Antibody swaps against a ribbon-helix-helix domain-containing protein

The target was a ribbon-helix-helix domain-containing protein from Alphaproteobacteria.

Target sequence: MEKTDLICKNIRIGTHRTSMRLENEIWSALEEIAHREHCKMNAICDLVNHNRPRELSLTAAVRLFIITYFRKAATEEGHFRAGHGKLATLLNTPSNPLPATTHPEISMQDGPRAE

Starting antibody Fv, numbered sequentially along each chain: VH: QVQLVQSGAEVKKPGSSVKVSCKTSGGSFKHYPLNWVRQAPGQGPEWMGRVLPILDKINYAQKFQGRITITADKSTSTAYMELSSLTSEDTAIYYCAREANFWRGFELAYWGQGTLVTVSS VL: QSVLTQPPSASGTPGQRVTISCSGSSSKVRIDGVNWYQHLPGTAPKLLMSSNTNRASGVPARFSGSKSGTSASLAISGLRSEDEADYYCASWDYSTNEGVFGGGTKLTVL

The predicted pose of the binder on its target:
Amino acid sequence: MEKTDLICKNIRIGTHRTSMRLENEIWSALEEIAHREHCKMNAICDLVNHNRPRELSLTAAVRLFIITYFRKAATEEGHFRAGHGKLATLLNTPSNPLPATTHPEISMQDGPRAE
Amino acid sequence: QVQLVQSGAEVKKPGSSVKVSCKTSGGSFKHYPLNWVRQAPGQGPEWMGRVLPILDKINYAQKFQGRITITADKSTSTAYMELSSLTSEDTAIYYCAREANFWRGFELAYWGQGTLVTVSS
Amino acid sequence: QSVLTQPPSASGTPGQRVTISCSGSSSKVRIDGVNWYQHLPGTAPKLLMSSNTNRASGVPARFSGSKSGTSASLAISGLRSEDEADYYCASWDYSTNEGVFGGGTKLTVL
Repeated sequence: MEKTDLICKNIRIGTHRTSMRLENEIWSALEEIAHREHCKMNAICDLVNHNRPRELSLTAAVRLFIITYFRKAATEEGHFRAGHGKLATLLNTPSNPLPATTHPEISMQDGPRAE
Repeated sequence: QVQLVQSGAEVKKPGSSVKVSCKTSGGSFKHYPLNWVRQAPGQGPEWMGRVLPILDKINYAQKFQGRITITADKSTSTAYMELSSLTSEDTAIYYCAREANFWRGFELAYWGQGTLVTVSS
Repeated sequence: QSVLTQPPSASGTPGQRVTISCSGSSSKVRIDGVNWYQHLPGTAPKLLMSSNTNRASGVPARFSGSKSGTSASLAISGLRSEDEADYYCASWDYSTNEGVFGGGTKLTVL
């Protein structure tokens, strides 16, 4: 799959069906949330649709929800393990420096920092 | 306009249970967390628990674990909070409150009128 | 006392500016910030502020919120007699998955 391709999937929102076009990484994140919450992806999308500001599209609101979800799980330990601190560090040292694969992990503990 | 209407005041004896209802109108019930908060005389508000009806996700305050039950009936847009083994220290006004948004944190935007529960012998 | 600490009382005269603090222990209040509620006797609590600084719909601009470190503040400028009420800060505690309220501040308008 090309990295710029959007994947189209049909999602049931209440009694309606709709389609969303999202990157594979976004679909994967949404699926991970569904597993963590022990629910169907449709239920998450329905929840996001009803909670979104009127001016945001469903796809924009889903992306915002996913970012918010994982930011609330981020911890100082997780940032440290990921090598966060300086932008140049990110460019020169991978956040998960494995020879053939990379799989950074972020803990759900303590959530993201407060405003 | 979202409205939350609660059941009427109750007088209870120690050792009994109370079940307070909260009906939502003018907006979606099942897509928003509904919280239960009480306030005893001379005390600050005390969070008791919440339900997100579409997922049946329930959180209870540890203080009430074992004697509180929160349920939601999506067909009637009504949530219920039942508190058992009542003592005089449970005398309070009980509120339901709906969050504005489930991901922006604990923002209780809409409140019911309150239900006075008096526990006396 | 509680996870969120407020002064038990505050006072001012009409026209003055009054500030009510809310300090949390550690990271519990850092994630979403705090919300502020006004509670007038005989009525349900009313949301004033969310996420430290966001004013709720219909709340006068003389109510404002701020944050510094682990502490948040509610400010009421141009104080009016109708502002006499109890004021509570609140937040979600992600370590226990519970809502928490401060002990409250009784505001008296002299």

All structures and outcomes here came from computational prediction, and none was measured.

Round 1 swapped heavy-chain asparagine 101 to serine and glycine 105 to proline, plus light-chain isoleucine 31 to leucine and tyrosine 94 to aspartate. The variant was predicted to bind better and became the parent sequence. Light-chain Asp94 replaced a hydrogen bond to target Lys72 with a salt bridge, while heavy-chain Ser101 gave up a hydrogen bond to the backbone of target Asn51. The antibody shifted, pairing heavy-chain Lys30 with target Asp46. The charge pairs plausibly helped, though no swap was isolated.

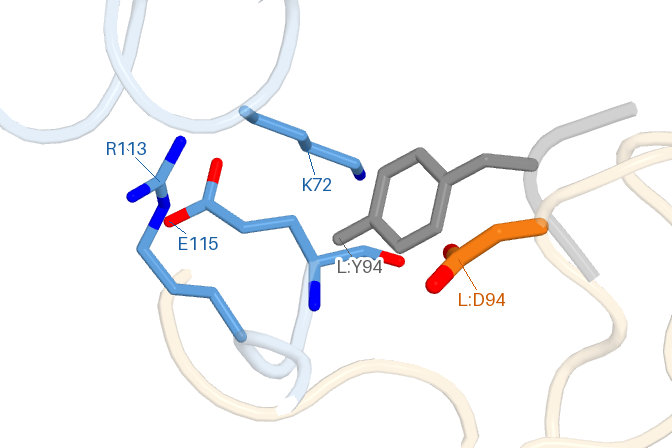
Light-chain tyrosine 94 (gray, old) to aspartate (orange, new), with target Lys72, Arg113 and Glu115 in blue. Only one of the repeated predictions is pictured each time, with dashes for its possible hydrogen bonds; the text counts only contacts that most of the models share.

Round 2 combined heavy-chain serine 28 to threonine, phenylalanine 102 to serine and arginine 104 to isoleucine with light-chain arginine 30 to asparagine. This was computed to be strongly unfavorable, with no reliable complex. Only heavy-chain Phe102 had made substantial contact, against target Leu47, Asn51 and Phe65, so a small polar serine on that largely hydrophobic patch was the likeliest cause.

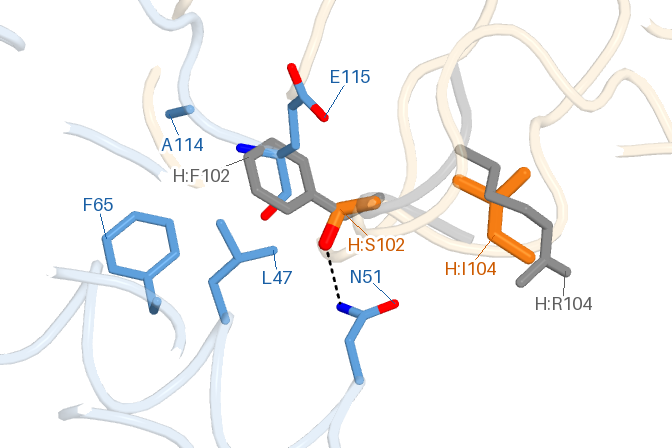
Heavy-chain phenylalanine 102 to serine and arginine 104 to isoleucine, with target Leu47, Asn51 and Phe65.

Round 3, light-chain valine 29 to leucine, left predicted binding about the same, so the parent sequence stayed. The antibody moved somewhat, but neither side chain consistently reached the target.

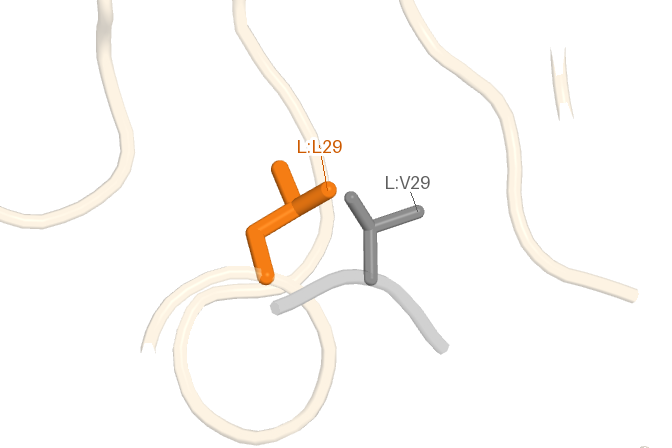
Light-chain valine 29 to leucine, old binder overlaid on the new pose, with no target residue near enough to draw.

Round 4 took heavy-chain isoleucine 54 to leucine and phenylalanine 102 to glutamine, and light-chain aspartates 32 and 94 to glutamate. The variant was predicted to bind far worse and could not be placed with confidence. Glutamine's polar amide probably suited target Leu47 and Phe65 poorly. The other swaps were conservative, although two also altered contact residues.

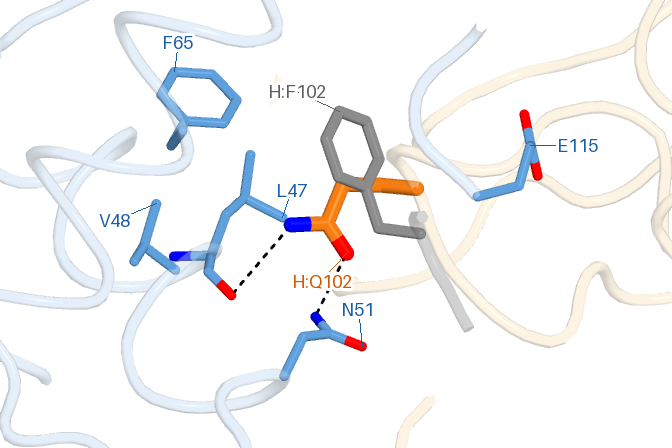
Heavy-chain phenylalanine 102 to glutamine, with target Leu47, Val48, Asn51 and Phe65.

In round 5, heavy-chain tyrosine 32 to aspartate was computed to be favorable and was kept. The tyrosine had rested against and hydrogen-bonded to target His50, which the aspartate only grazed. Other hydrogen bonds to His50 and Asn51 also disappeared as the antibody shifted, but heavy-chain Trp103 gained one to the backbone of target Val48 and settled against Arg52 and Pro53. The benefit may have come from this reseating.

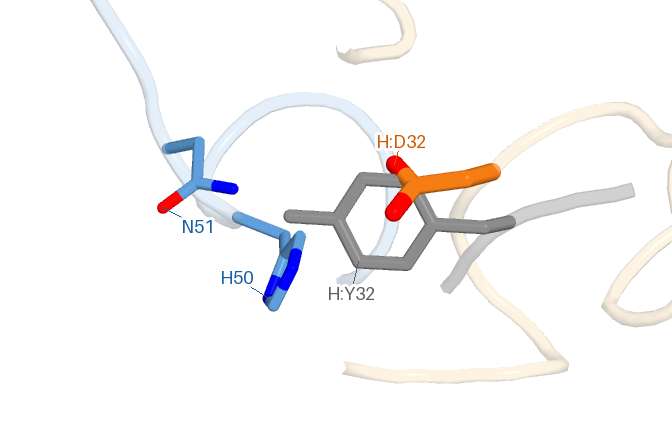
Heavy-chain tyrosine 32 to aspartate, with target His50 and Asn51.

Round 6 swapped heavy-chain aspartate 32 to tyrosine and serine 101 to asparagine, plus light-chain threonine 53 to asparagine and aspartate 94 to tyrosine. The result was predicted to bind much worse. Heavy-chain Tyr32 recovered its hold on target His50, but heavy-chain Trp103 traded target Val48 for Phe65 and Lys72. The other swapped positions made little or no contact before or after, leaving the size of the drop unexplained.

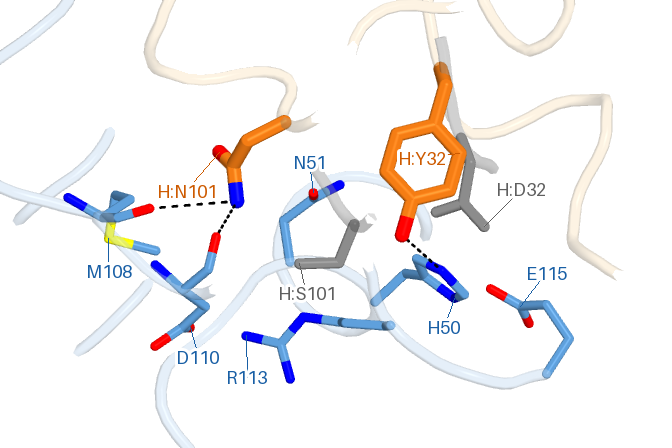
Heavy-chain aspartate 32 to tyrosine and serine 101 to asparagine, with target residues including His50 and Asn51.

Round 7 tested heavy-chain phenylalanine 102 to isoleucine alone, and it was computed to be unfavorable. The ring had lain against target Leu47 and Phe65, whereas isoleucine kept only Leu47. In this background, the smaller side chain apparently could not span the patch.

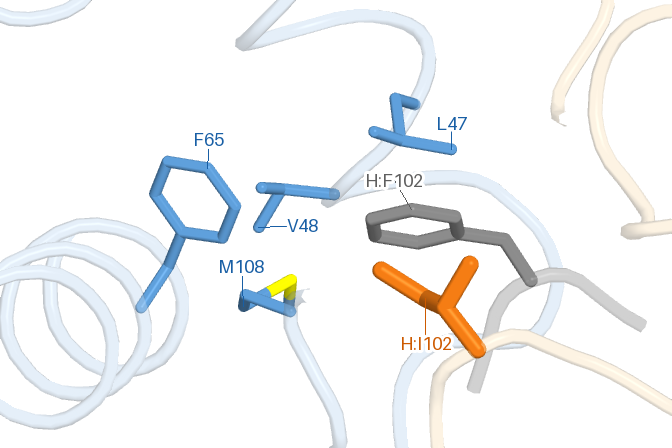
Heavy-chain phenylalanine 102 to isoleucine, with target Leu47, Val48 and Phe65.

Round 8 brought heavy-chain serine 28 to threonine, histidine 31 to serine and leucine 55 to tryptophan, with light-chain lysine 28 to tyrosine. This variant was predicted to bind worse, and it docked differently. Heavy-chain Ser31 lost the histidine's contacts with target Asp46 and His50. Heavy-chain Leu55 had covered target Cys39, Ala43 and Leu47, but the tryptophan sat among Val48, Asn51, Leu56, Ala61 and Leu64. That new packing seemingly did not compensate for abandoning the old arrangement.

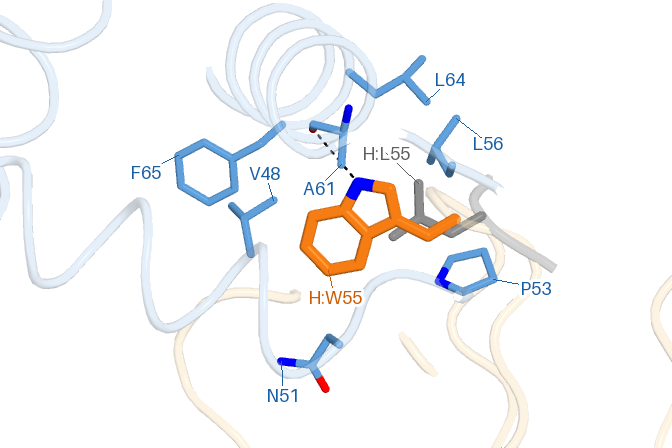
Heavy-chain leucine 55 to tryptophan, old binder overlaid on the new pose, with target Val48, Asn51, Leu56, Ala61 and Leu64.

Round 9 swapped heavy-chain serine 28 to asparagine, aspartate 32 to serine and leucine 52 to isoleucine, plus light-chain aspartate 32 to arginine. The set was computed to be highly unfavorable. Heavy-chain Asn28 gained contact with target His50, but heavy-chain Ile52 only brushed target Leu47, where leucine had packed. Light-chain Arg32 also put a positive charge beside target Lys72. Repulsion and looser packing could both have contributed.

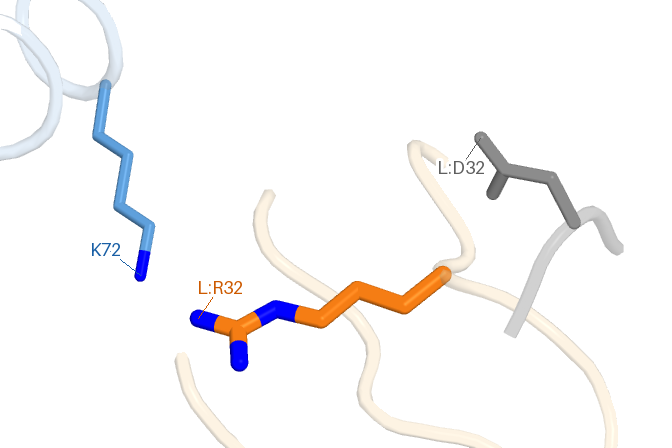
Light-chain aspartate 32 to arginine, old binder overlaid on the new pose, with target Lys72.

Round 10 combined heavy-chain aspartate 32 to tyrosine, phenylalanine 102 to isoleucine and arginine 104 to asparagine with light-chain valine 29 to leucine. Predicted to bind better, this became the parent sequence. Heavy-chain Tyr32 leaned on target His50 and Asn51. Heavy-chain Ile102 now reached target Leu47, Asn51 and Phe65, with its backbone hydrogen-bonded to Asn51, while neighboring Trp103 moved its hydrogen bond from the target backbone at Val48 to Asn51. Isoleucine had been unfavorable alone, so its fit seemed to depend on the surrounding residues.

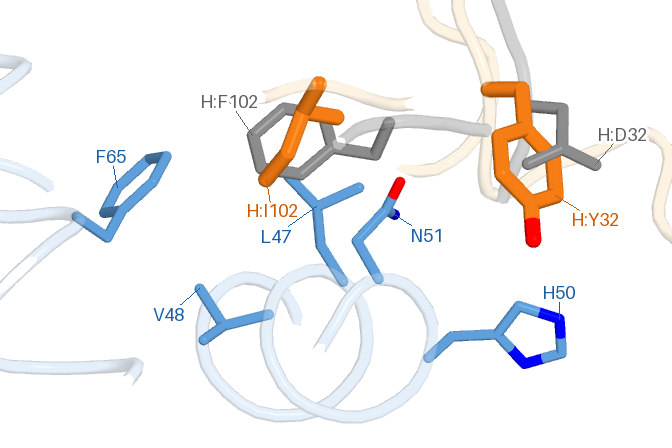
Heavy-chain phenylalanine 102 to isoleucine and aspartate 32 to tyrosine, with target Leu47, His50, Asn51 and Phe65.

Round 11 swapped heavy-chain proline 33 to phenylalanine, plus light-chain leucine 31 to phenylalanine, threonine 53 to asparagine and serine 95 to phenylalanine. Together they were computed to be favorable and were carried forward. Light-chain Phe31 skimmed target Arg71, as leucine had, and light-chain Phe95 newly grazed target Ala74 and Thr75. The other two made no lasting contact. Heavy-chain Tyr32 gained a hydrogen bond to target His50, so the benefit may have been indirect.

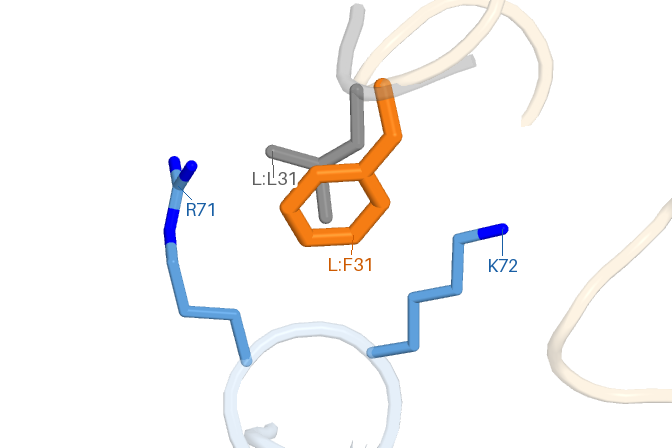
Light-chain leucine 31 to phenylalanine, with target Arg71 and Lys72.

Round 12 took heavy-chain leucine 52 to tryptophan, isoleucine 54 to tyrosine, leucine 55 to isoleucine and tryptophan 103 to threonine. The variant was predicted to bind far worse, and no dependable docking emerged. The three aliphatic residues had all touched target Leu47, where added rings may have caused crowding. Threonine was also probably too small to replace tryptophan against target Pro53, Leu64 and Phe65.

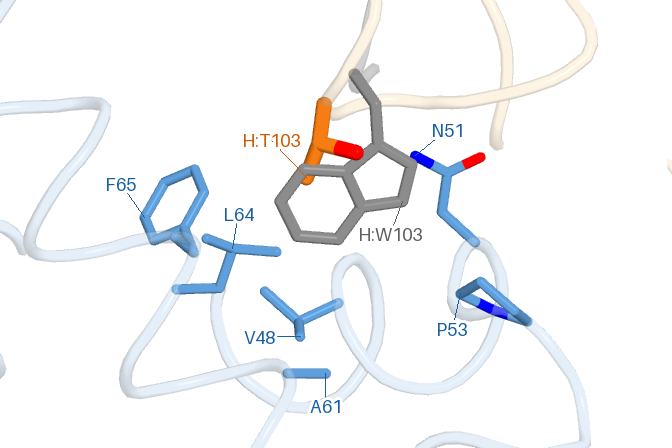
Heavy-chain tryptophan 103 to threonine, with target Asn51, Pro53, Leu64 and Phe65.

In round 13, heavy-chain isoleucine 54 to phenylalanine alone was computed to be strongly unfavorable. The ring retained target Asp46 and Leu47 and added Ala43. However, heavy-chain His31 stopped packing against target Asp46, heavy-chain Ser28 loosened from target His50, and heavy-chain Tyr32 moved its hydrogen bond to that histidine's backbone. The extra bulk appeared to disturb the neighboring loop.

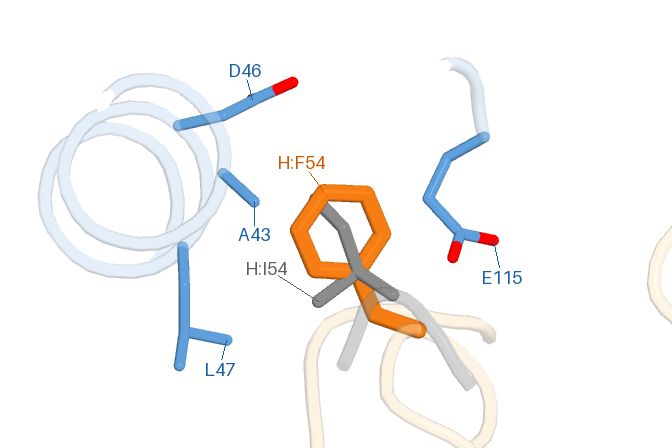
Heavy-chain isoleucine 54 to phenylalanine, with target Ala43, Asp46 and Leu47.

Round 14 swapped heavy-chain leucine 52 to tyrosine, serine 101 to lysine and tryptophan 103 to arginine, plus light-chain arginine 30 to methionine. It was predicted to bind much worse, without a trustworthy placement. Arginine was probably a poor substitute for tryptophan against nonpolar target Pro53, Leu64 and Phe65, though the larger side chains near Leu47 and Asn51 could also have interfered.

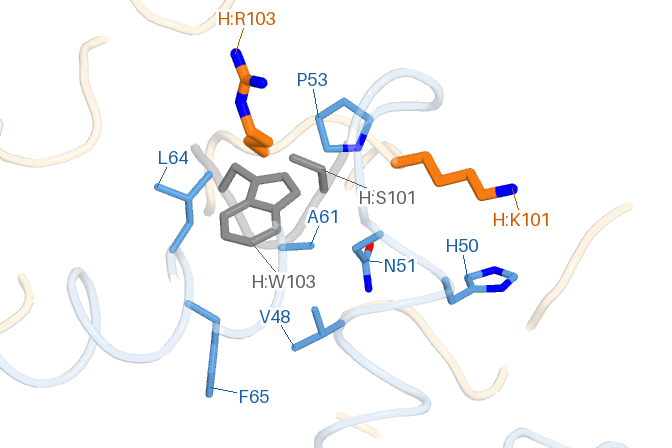
Heavy-chain tryptophan 103 to arginine and serine 101 to lysine, with target Asn51, Pro53, Leu64 and Phe65.

The best design came from round 11 and was predicted to bind far better than the starting antibody: VH: QVQLVQSGAEVKKPGSSVKVSCKTSGGSFKHYFLNWVRQAPGQGPEWMGRVLPILDKINYAQKFQGRITITADKSTSTAYMELSSLTSEDTAIYYCAREASIWNPFELAYWGQGTLVTVSS VL: QSVLTQPPSASGTPGQRVTISCSGSSSKLRFDGVNWYQHLPGTAPKLLMSSNNNRASGVPARFSGSKSGTSASLAISGLRSEDEADYYCASWDDFTNEGVFGGGTKLTVL

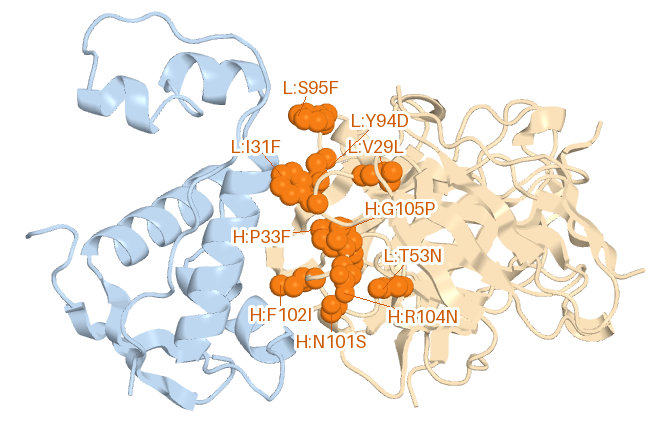
The whole final complex, target pale blue and binder pale orange, with side chains that differ from the start as orange spheres.

Overall, the predictions favored a hydrophobic center supplied by the heavy chain. Its aliphatic Leu52, Ile54 and Leu55 gathered around target Leu47, its nonpolar residue 102 spanned target Leu47 and Phe65, and its Trp103 covered target Pro53, Leu64 and Phe65. Phenylalanine suited position 102, as did isoleucine in a supporting background.

Around that center, they favored hydrogen bonds and complementary charges. Heavy-chain His31 and Tyr32 engaged target Asp46, His50 and Asn51, although aspartate beat that tyrosine in one background. Heavy-chain Lys57 paired with target Glu37. Two light-chain acids met target Lys72, with Asp32 forming the salt bridge in the best design and Asp94 resting alongside.

The clearest swap to avoid, according to the predictions, was heavy-chain isoleucine 54 to phenylalanine. With less certainty, because those swaps came in groups, they also disfavored polar residues at heavy-chain 102, replacing heavy-chain Leu52 or Trp103, and positive charge near target Lys72.